# Side-chain changes in a minibinder against a Mobilicoccus TfoX-domain protein

The target was a TfoX N-terminal domain-containing protein from Mobilicoccus, possibly just one domain of it.

Target sequence: MDTHDLFDRMASELAASGVVEETVDGARTLQVDGIPFARLAEGGAQVLLPEGSPARDEALALPSVTGTSGDWVALTDRDVSAWPTLLEQALAGVRR

Its site was mostly helical, combining residues between Met1 and Ser17, Glu58 and Pro63, and Arg78 and Gln89. The binder had 75 residues and three helices.

Starting design: SYREARRRAFRMQNGFPLETAYRIARVVRDVAEEYLREAAARGEADDEDEDYRYYRELAEEYGEEMERVRREMAA

Backbone model:
């Protein structure tokens, strides 16, 4: 599976919602209103799902989630089926 | 299991507007279908291959989700 293609498709679909892609510290990153909420990483991606949010708790039950680092939740490229849902959840959380 | 995981992902969509749910399903279905077309073009379309089967099932399930959401949008 080409994760760059999936990421490209999501970035294109979300552009109408004001999402902008920039490379930050060498990682392709999606931002809205200057706030990063998703980025590509080696072997997967990371999405911003803060502690205490219901979306984070549900995400951690998915096999596509491999770990966390602060508010960031790591996703495996071995199961991309949940990536669009989780990107949309992260976007929705930023826009509150 | 992947089937259980996909059901959980669908449940996470319950709070989204229907247009957003449709977009999510379309993106996943389109990515899966592109994989399947490329595999067929290389003569590698084989349901005994785990990767091929994964994407075929993904295309089927998210195609069904698209149709479900489209019907709800039309109601």
């Amino acid at each position: 599976m080409d994760t760059h293609d999936l990421f490209d498709r999501m970035a294109s679909e979300l552009a109408a919602s004001g999402v902008v892609e920039e490379t930050v510290d060498g990682a392709r990153t999606l931002q809205v209103d200057g706030i990063p909420f998703a980025r590509l990483a080696e072997g997967g991606a990371q999405v911003l799902l803060p502690e205490g949010s219901p979306a984070r708790d549900e995400a951690l039950a998915l096999p596509s989630v491999t770990g966390t680092s602060g508010d960031w939740v790591a996703l495996t490229d071995r199961d991309v089926s949940a990536w669009p849902t989780l990107l949309e959840q992260a976007l929705a959380g930023v826009r509150r | 299991s992947y089937r259980e995981a996909r059901r959980r992902a669908f449940r996470m969509q319950n709070g989204f507007p229907l247009e957003t749910a449709y977009r999510i399903a379309r993106v996943v279905r389109d990515v899966a279908e592109e994989y399947l077309r490329e595999a067929a073009a290389r003569g590698e379309a084989d349901d005994e291959d785990e990767d091929y089967r994964y994407y075929r099932e993904l295309a089927e399930e998210y195609g069904e989700e698209m149709e479900r959401v489209r019907r709800e949008m039309a109601a």

All structures and binding outcomes here were computed by a model that judged predicted interfaces, and none was measured. Each variant was built on the current lead, initially the starting design, and compared with it. Changes always refer to binder residues.

## 1. F16M, E34R and Y55F

Loop residue Phe16 lay against target Glu88 and Gln89. Glu34, in helix 2, paired with target Arg9 near Asp5, and Tyr55, in helix 3, touched target Met1. Predicted affinity held steady, and the lead stayed. Met16 kept only Gln89, while Phe55 retained Met1. Arg34 bridged to Asp5 but sat near Arg9, perhaps trading one attraction and repulsion for another.

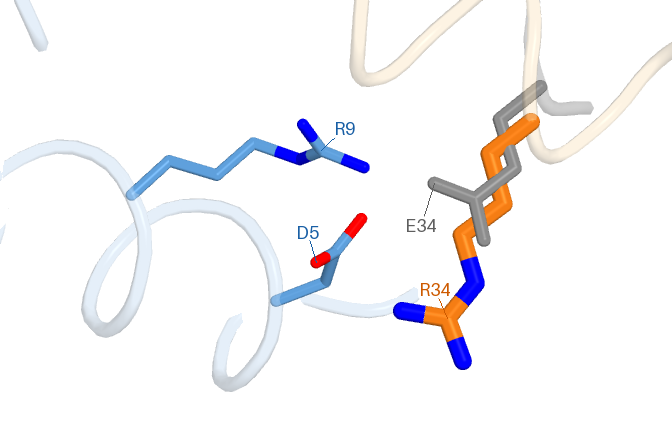
E34R beside target Asp5 and Arg9, with the old side chain gray, the new one orange and target residues blue. Only one of the repeated predictions is pictured each time, with dashes for its possible hydrogen bonds; the discussion ignores those that don't recur across predictions.

## 2. I24T

Ile24, in helix 2, rested on target Pro84 and Glu88. The variant was comparable by the score and was not kept. Threonine reached both residues, suggesting that a smaller branched side chain sufficed.

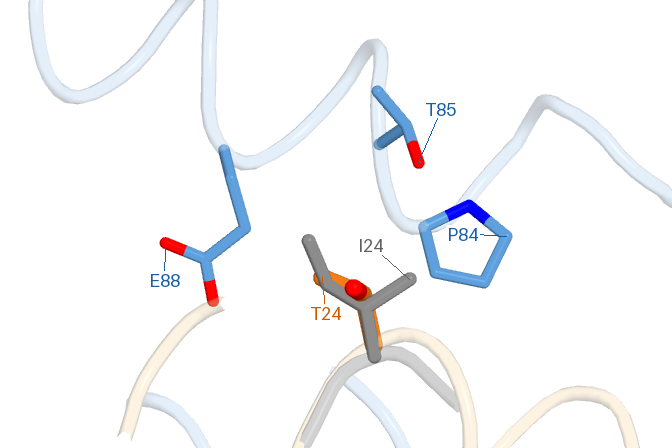
I24T with target Pro84, Thr85 and Glu88.

## 3. Y2A

Tyr2, at the start of helix 1, leaned on target Asp79. By the model, binding was about as likely as before, so tyrosine stayed. Alanine made no lasting contact, implying that this peripheral ring contributed little.

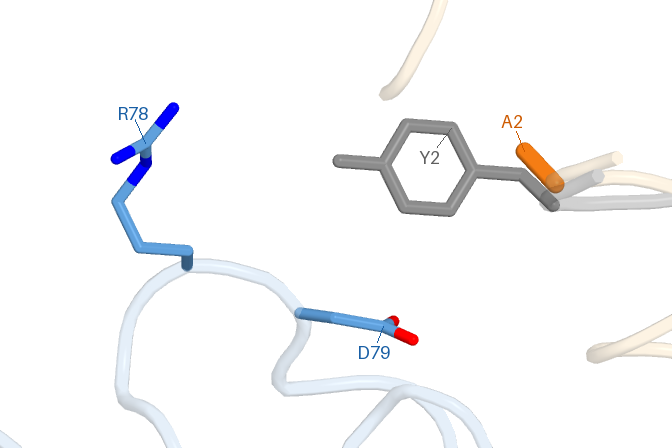
Y2A near target Arg78 and Asp79.

## 4. F16R

Arginine replaced the loop phenylalanine that covered target Glu88 and Gln89. Predicted affinity fell, and the change was dropped. Arg16 formed a salt bridge with Glu88, but binder Arg23 lost its own. The new charge probably just displaced an existing partner while sacrificing the ring's packing.

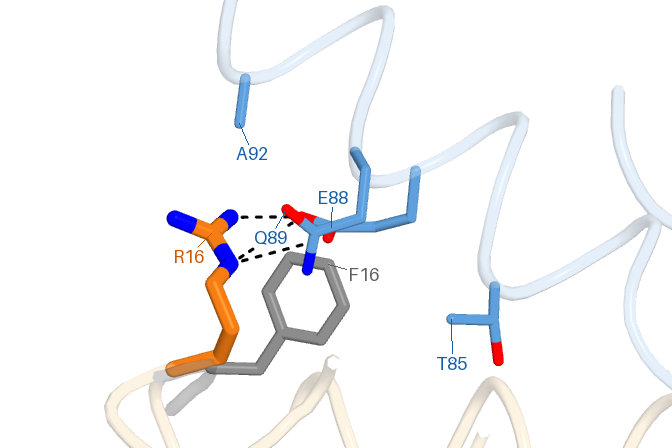
F16R with target Thr85, Glu88, Gln89 and Ala92.

## 5. A9Q, V31I and V69I

Ala9, in helix 1, touched target Ala82, and Val31, in helix 2, met target Met1, Leu6 and Arg9. Val69, in helix 3, had no regular target partner.

The variant was superior by the score and became the current lead. Gln9 kept Ala82, reached Leu62 and Ser81, and hydrogen-bonded to Ser81. Ile31 touched Met1 and Arg9, while Ile69 stayed off the interface. Glutamine's longer reach offered a plausible explanation, though this variant could not separate the three changes.

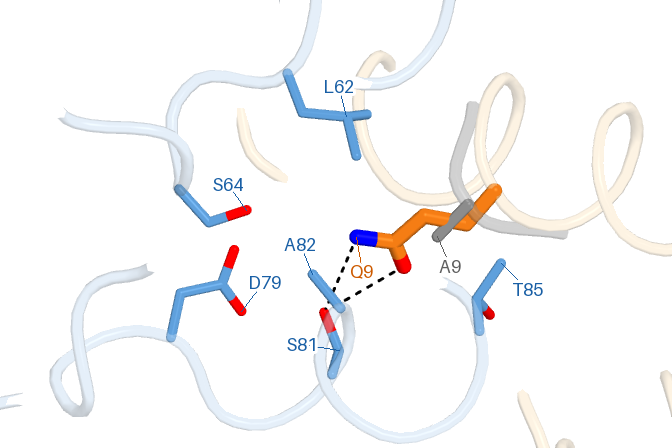
A9Q among target residues including Leu62, Ser81 and Ala82.

## 6. Q9R and M12T

Gln9 contacted target Leu62, Ser81 and Ala82. Its helix 1 neighbour Met12 lay on target Glu58 and Thr85, with a backbone hydrogen bond to Gln89. The model rated the variant less likely to bind, and it was discarded. Neither new residue held a target contact, and binder Ala5 and Arg8 lost theirs too. Helix 1 apparently loosened, through either change or both.

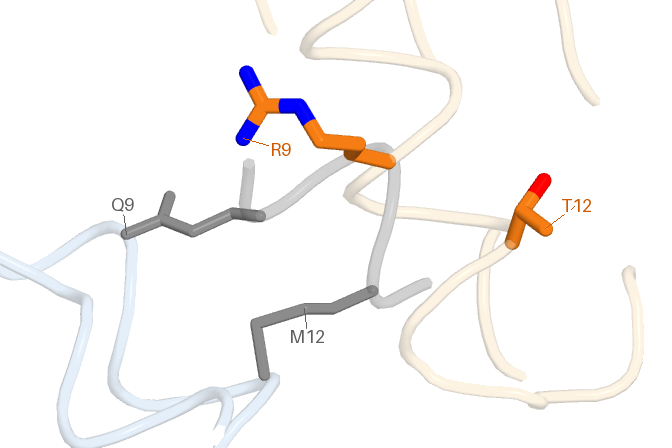
Q9R and M12T, with the old binder laid onto the new pose and no target residue close enough to draw.

## 7. V27Y

Val27, in helix 2, sat between target Glu13 and Pro84. Predicted affinity fell sharply, so valine remained. Tyr27 kept Pro84 and exchanged Glu13 for Met10. The contacts alone did not explain so large a drop, but tyrosine may have pushed an unpaired hydroxyl into a largely nonpolar patch.

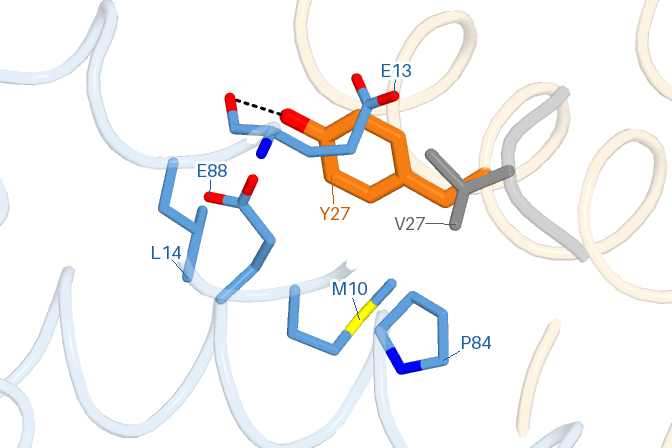
V27Y with target Met10, Glu13, Leu14, Pro84 and Glu88.

## 8. Q9A

This change restored the original alanine, removing the glutamine that spanned target Leu62, Ser81 and Ala82. The result was inferior by the score, and Gln9 was retained. Alanine only grazed target Leu62 and Thr85 and lost the hydrogen bond. This isolated reversal supported a real contribution from glutamine in variant 5.

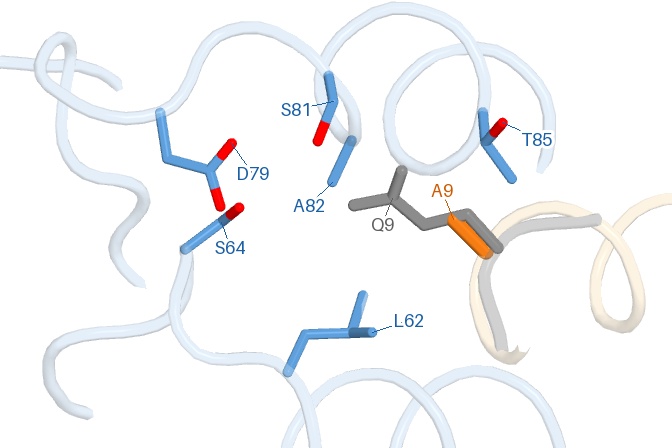
Q9A among target residues including Leu62, Ser81, Ala82 and Thr85.

## 9. F16Y and Y55R

Phe16 rested on target Glu88 and Gln89, while Tyr55 now only brushed target Val80. By the model, binding became much less likely, and neither change was kept.

Tyr16 preserved the packing and added hydrogen bonds to target Thr85 and Gln89, and Arg55 still only brushed Val80. However, binder Ile31 and Glu34 lost target Arg9, and binder Tyr54 lost its bond to Val80's backbone. The charge at 55 may have disturbed that region, but neither change was tested alone.

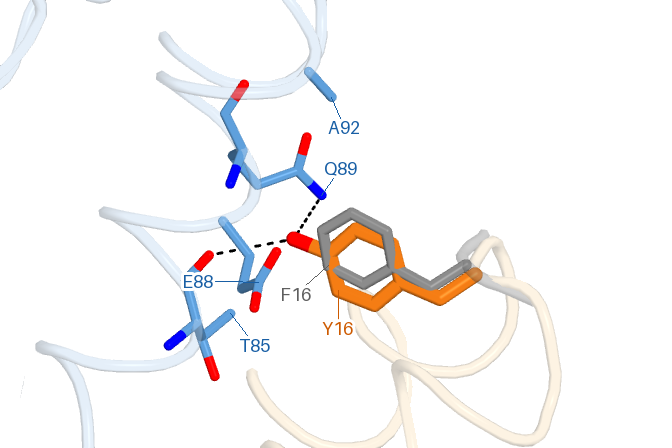
F16Y with target Thr85, Glu88, Gln89 and Ala92.

## 10. V28G

Val28, in helix 2, nestled against target Ser81 and Pro84. The variant was far inferior by the score and was set aside. Glycine scarcely reached either residue, the binder shifted, and its Ala5 and Arg8 lost their contacts. Removing the side chain probably left a gap, and glycine's flexibility may also have weakened the helix.

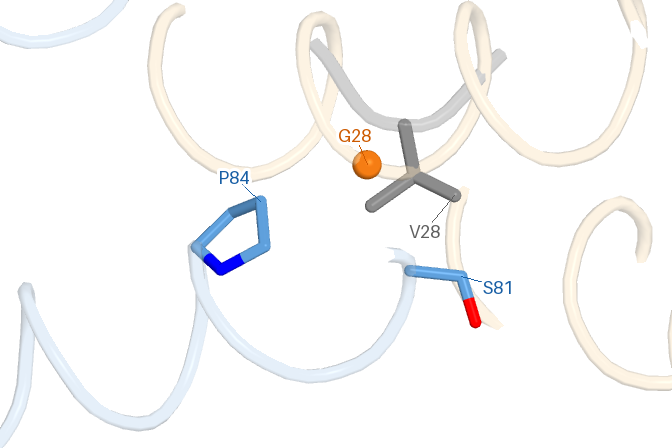
V28G beside target Ser81 and Pro84.

## 11. A5V and F16N

Ala5, in helix 1, touched target Pro63, and Phe16 covered target Glu88 and Gln89. Predicted affinity fell steeply, leaving the lead in place. Neither replacement maintained a contact, and the binder moved, its Arg8 and Gln9 leaving target Leu62. Valine might have crowded Pro63, or small, polar asparagine might have failed to replace the ring's surface.

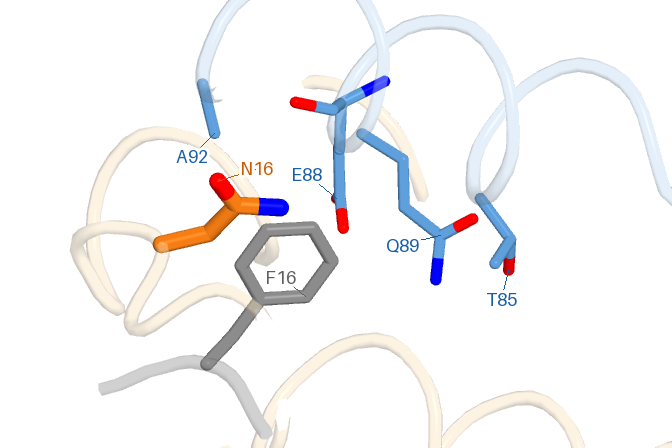
F16N with target Thr85, Glu88, Gln89 and Ala92.

## 12. V27I and E65Q

Val27 contacted target Glu13 and Pro84, whereas Glu65, in helix 3, had no stable target partner. The model judged this variant more likely to bind, making it the current lead.

Ile27 touched target Arg9 and Pro84, and Gln65 remained off the interface. Binder Arg11 gained a salt bridge with target Glu58, although Gln9 lost its bond to Ser81. Isoleucine may have filled its space better, or removing a negative charge may have suited this acidic target.

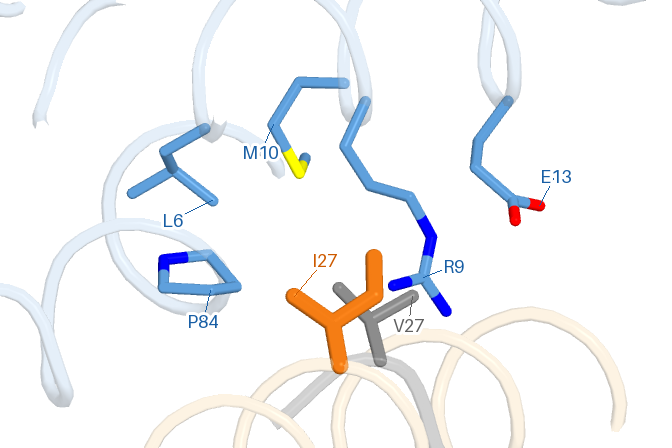
V27I with target Leu6, Arg9, Met10, Glu13 and Pro84.

## 13. R26F and E34V

In helix 2, Arg26 bridged to target Glu13 while close to the like-charged target Arg9. Glu34 now touched target Met1 and hydrogen-bonded to its backbone. Predicted affinity was essentially unchanged, and the lead stayed. Phe26 lay on Arg9 and Val34 on Met1, so new packing and relief from repulsion may have offset the lost polar bonds.

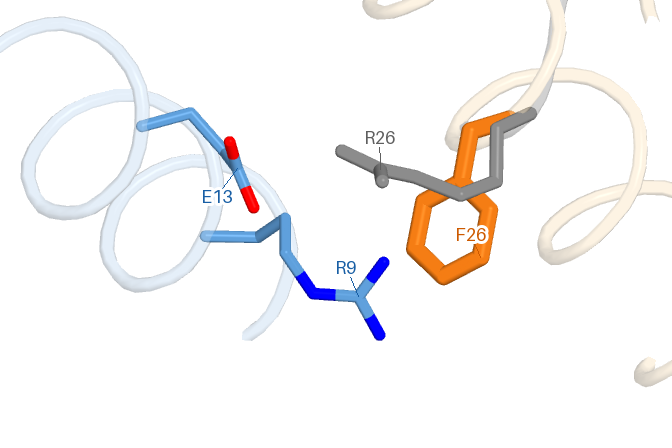
R26F beside target Arg9 and Glu13.

## 14. Q13L

Gln13, in helix 1, hydrogen-bonded to target Thr85. Predicted affinity rose, and this variant became the current lead. Leucine had no consistent target contact, so direct interactions did not explain the gain. Binder Gln9 regained target Leu62 and binder Met12 regained Thr85, though both lost other contacts. Leucine, a good helix former, may have helped seat helix 1.

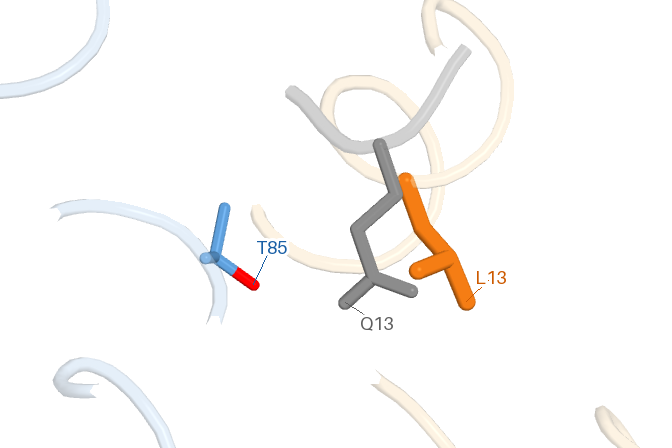
Q13L near target Thr85.

## 15. Q9S, L13Q and I31V

Gln9 touched target Leu62 and hydrogen-bonded to Ser81, Leu13 had no regular partner, and Ile31 met target Met1, Arg9 and Val80. The variant was much less likely to bind, by the model, and was dropped. Ser9 and Gln13 both bonded to target Thr85, while Val31 lost Val80. The decline fitted the earlier preferences for Gln9 and Leu13, though each change's share was unknown.

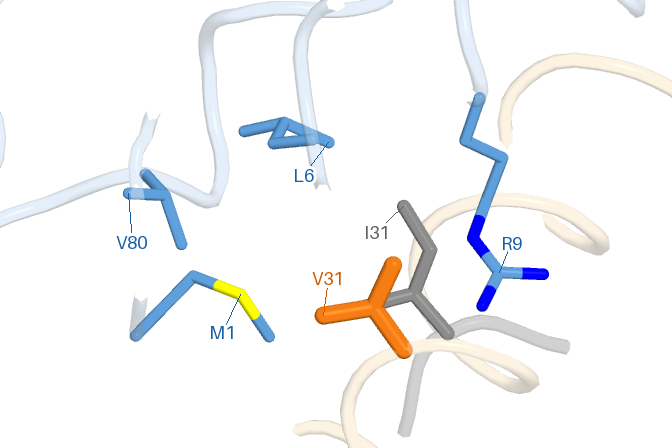
I31V with target Met1, Leu6, Arg9 and Val80.

## 16. I27F and I31V

Ile27 now lay against target Met10, Glu13 and Pro84, and Ile31 against target Met1, Arg9 and Val80. The score put this variant level with the current lead, which stayed. Phe27 added target Leu6 and Arg9, while Val31 only skimmed its partners and binder Arg26 lost its salt bridge. Gains and losses may have cancelled. Tolerance of phenylalanine hinted that tyrosine's hydroxyl was the trouble in variant 7, although the surrounding sequences differed.

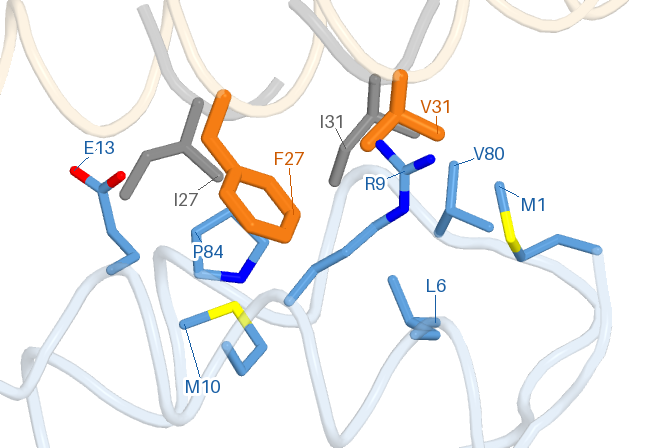
I27F and I31V with target Met1, Leu6, Arg9, Met10, Glu13, Val80 and Pro84.

## What this target wants from a binder

Variant 14 was the best design, carrying A9Q, Q13L, V27I, V31I, E65Q and V69I. It was far superior to the start by the score, with a confidently predicted interface.

Final design: SYREARRRQFRMLNGFPLETAYRIARIVRDIAEEYLREAAARGEADDEDEDYRYYRELAEEYGEQMERIRREMAA

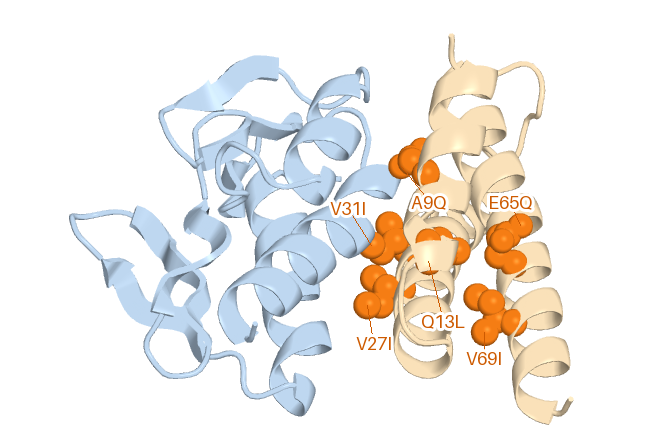
The final complex, with the target pale blue, the binder pale orange and side chains that differ from the start as orange spheres.

The predictions favored a nonpolar helix 2 face, with binder Ile24, Ile27 and Val28 around target Pro84 and Ile31 reaching target Met1, Arg9 and Val80. On helix 1, they favored Gln9 reaching target Leu62 and Ser81, and leucine at 13. Binder Ala5, Arg8 and Met12 lined the target's Glu58 to Pro63 stretch, though none was changed alone. Loop position 16 appeared to suit a large nonpolar side chain over target Glu88 and Gln89.

Binder Arg23, Arg26 and Glu34 paired with target Glu88, Glu13 and Arg9 respectively, although the latter two pairs seemed replaceable. From helix 3, Tyr54 hydrogen-bonded to target Asp79 and Val80, and Leu58 touched Ser81.

The clearest choices to avoid, by the model, were glycine at 28, tyrosine at 27, arginine at 16 and alanine at 9. The combinations Q9R with M12T, F16Y with Y55R, A5V with F16N, and Q9S with L13Q and I31V were also disfavored. Overall, the predictions favored well-fitted packing, and an extra hydrogen bond or salt bridge was no guarantee of improvement.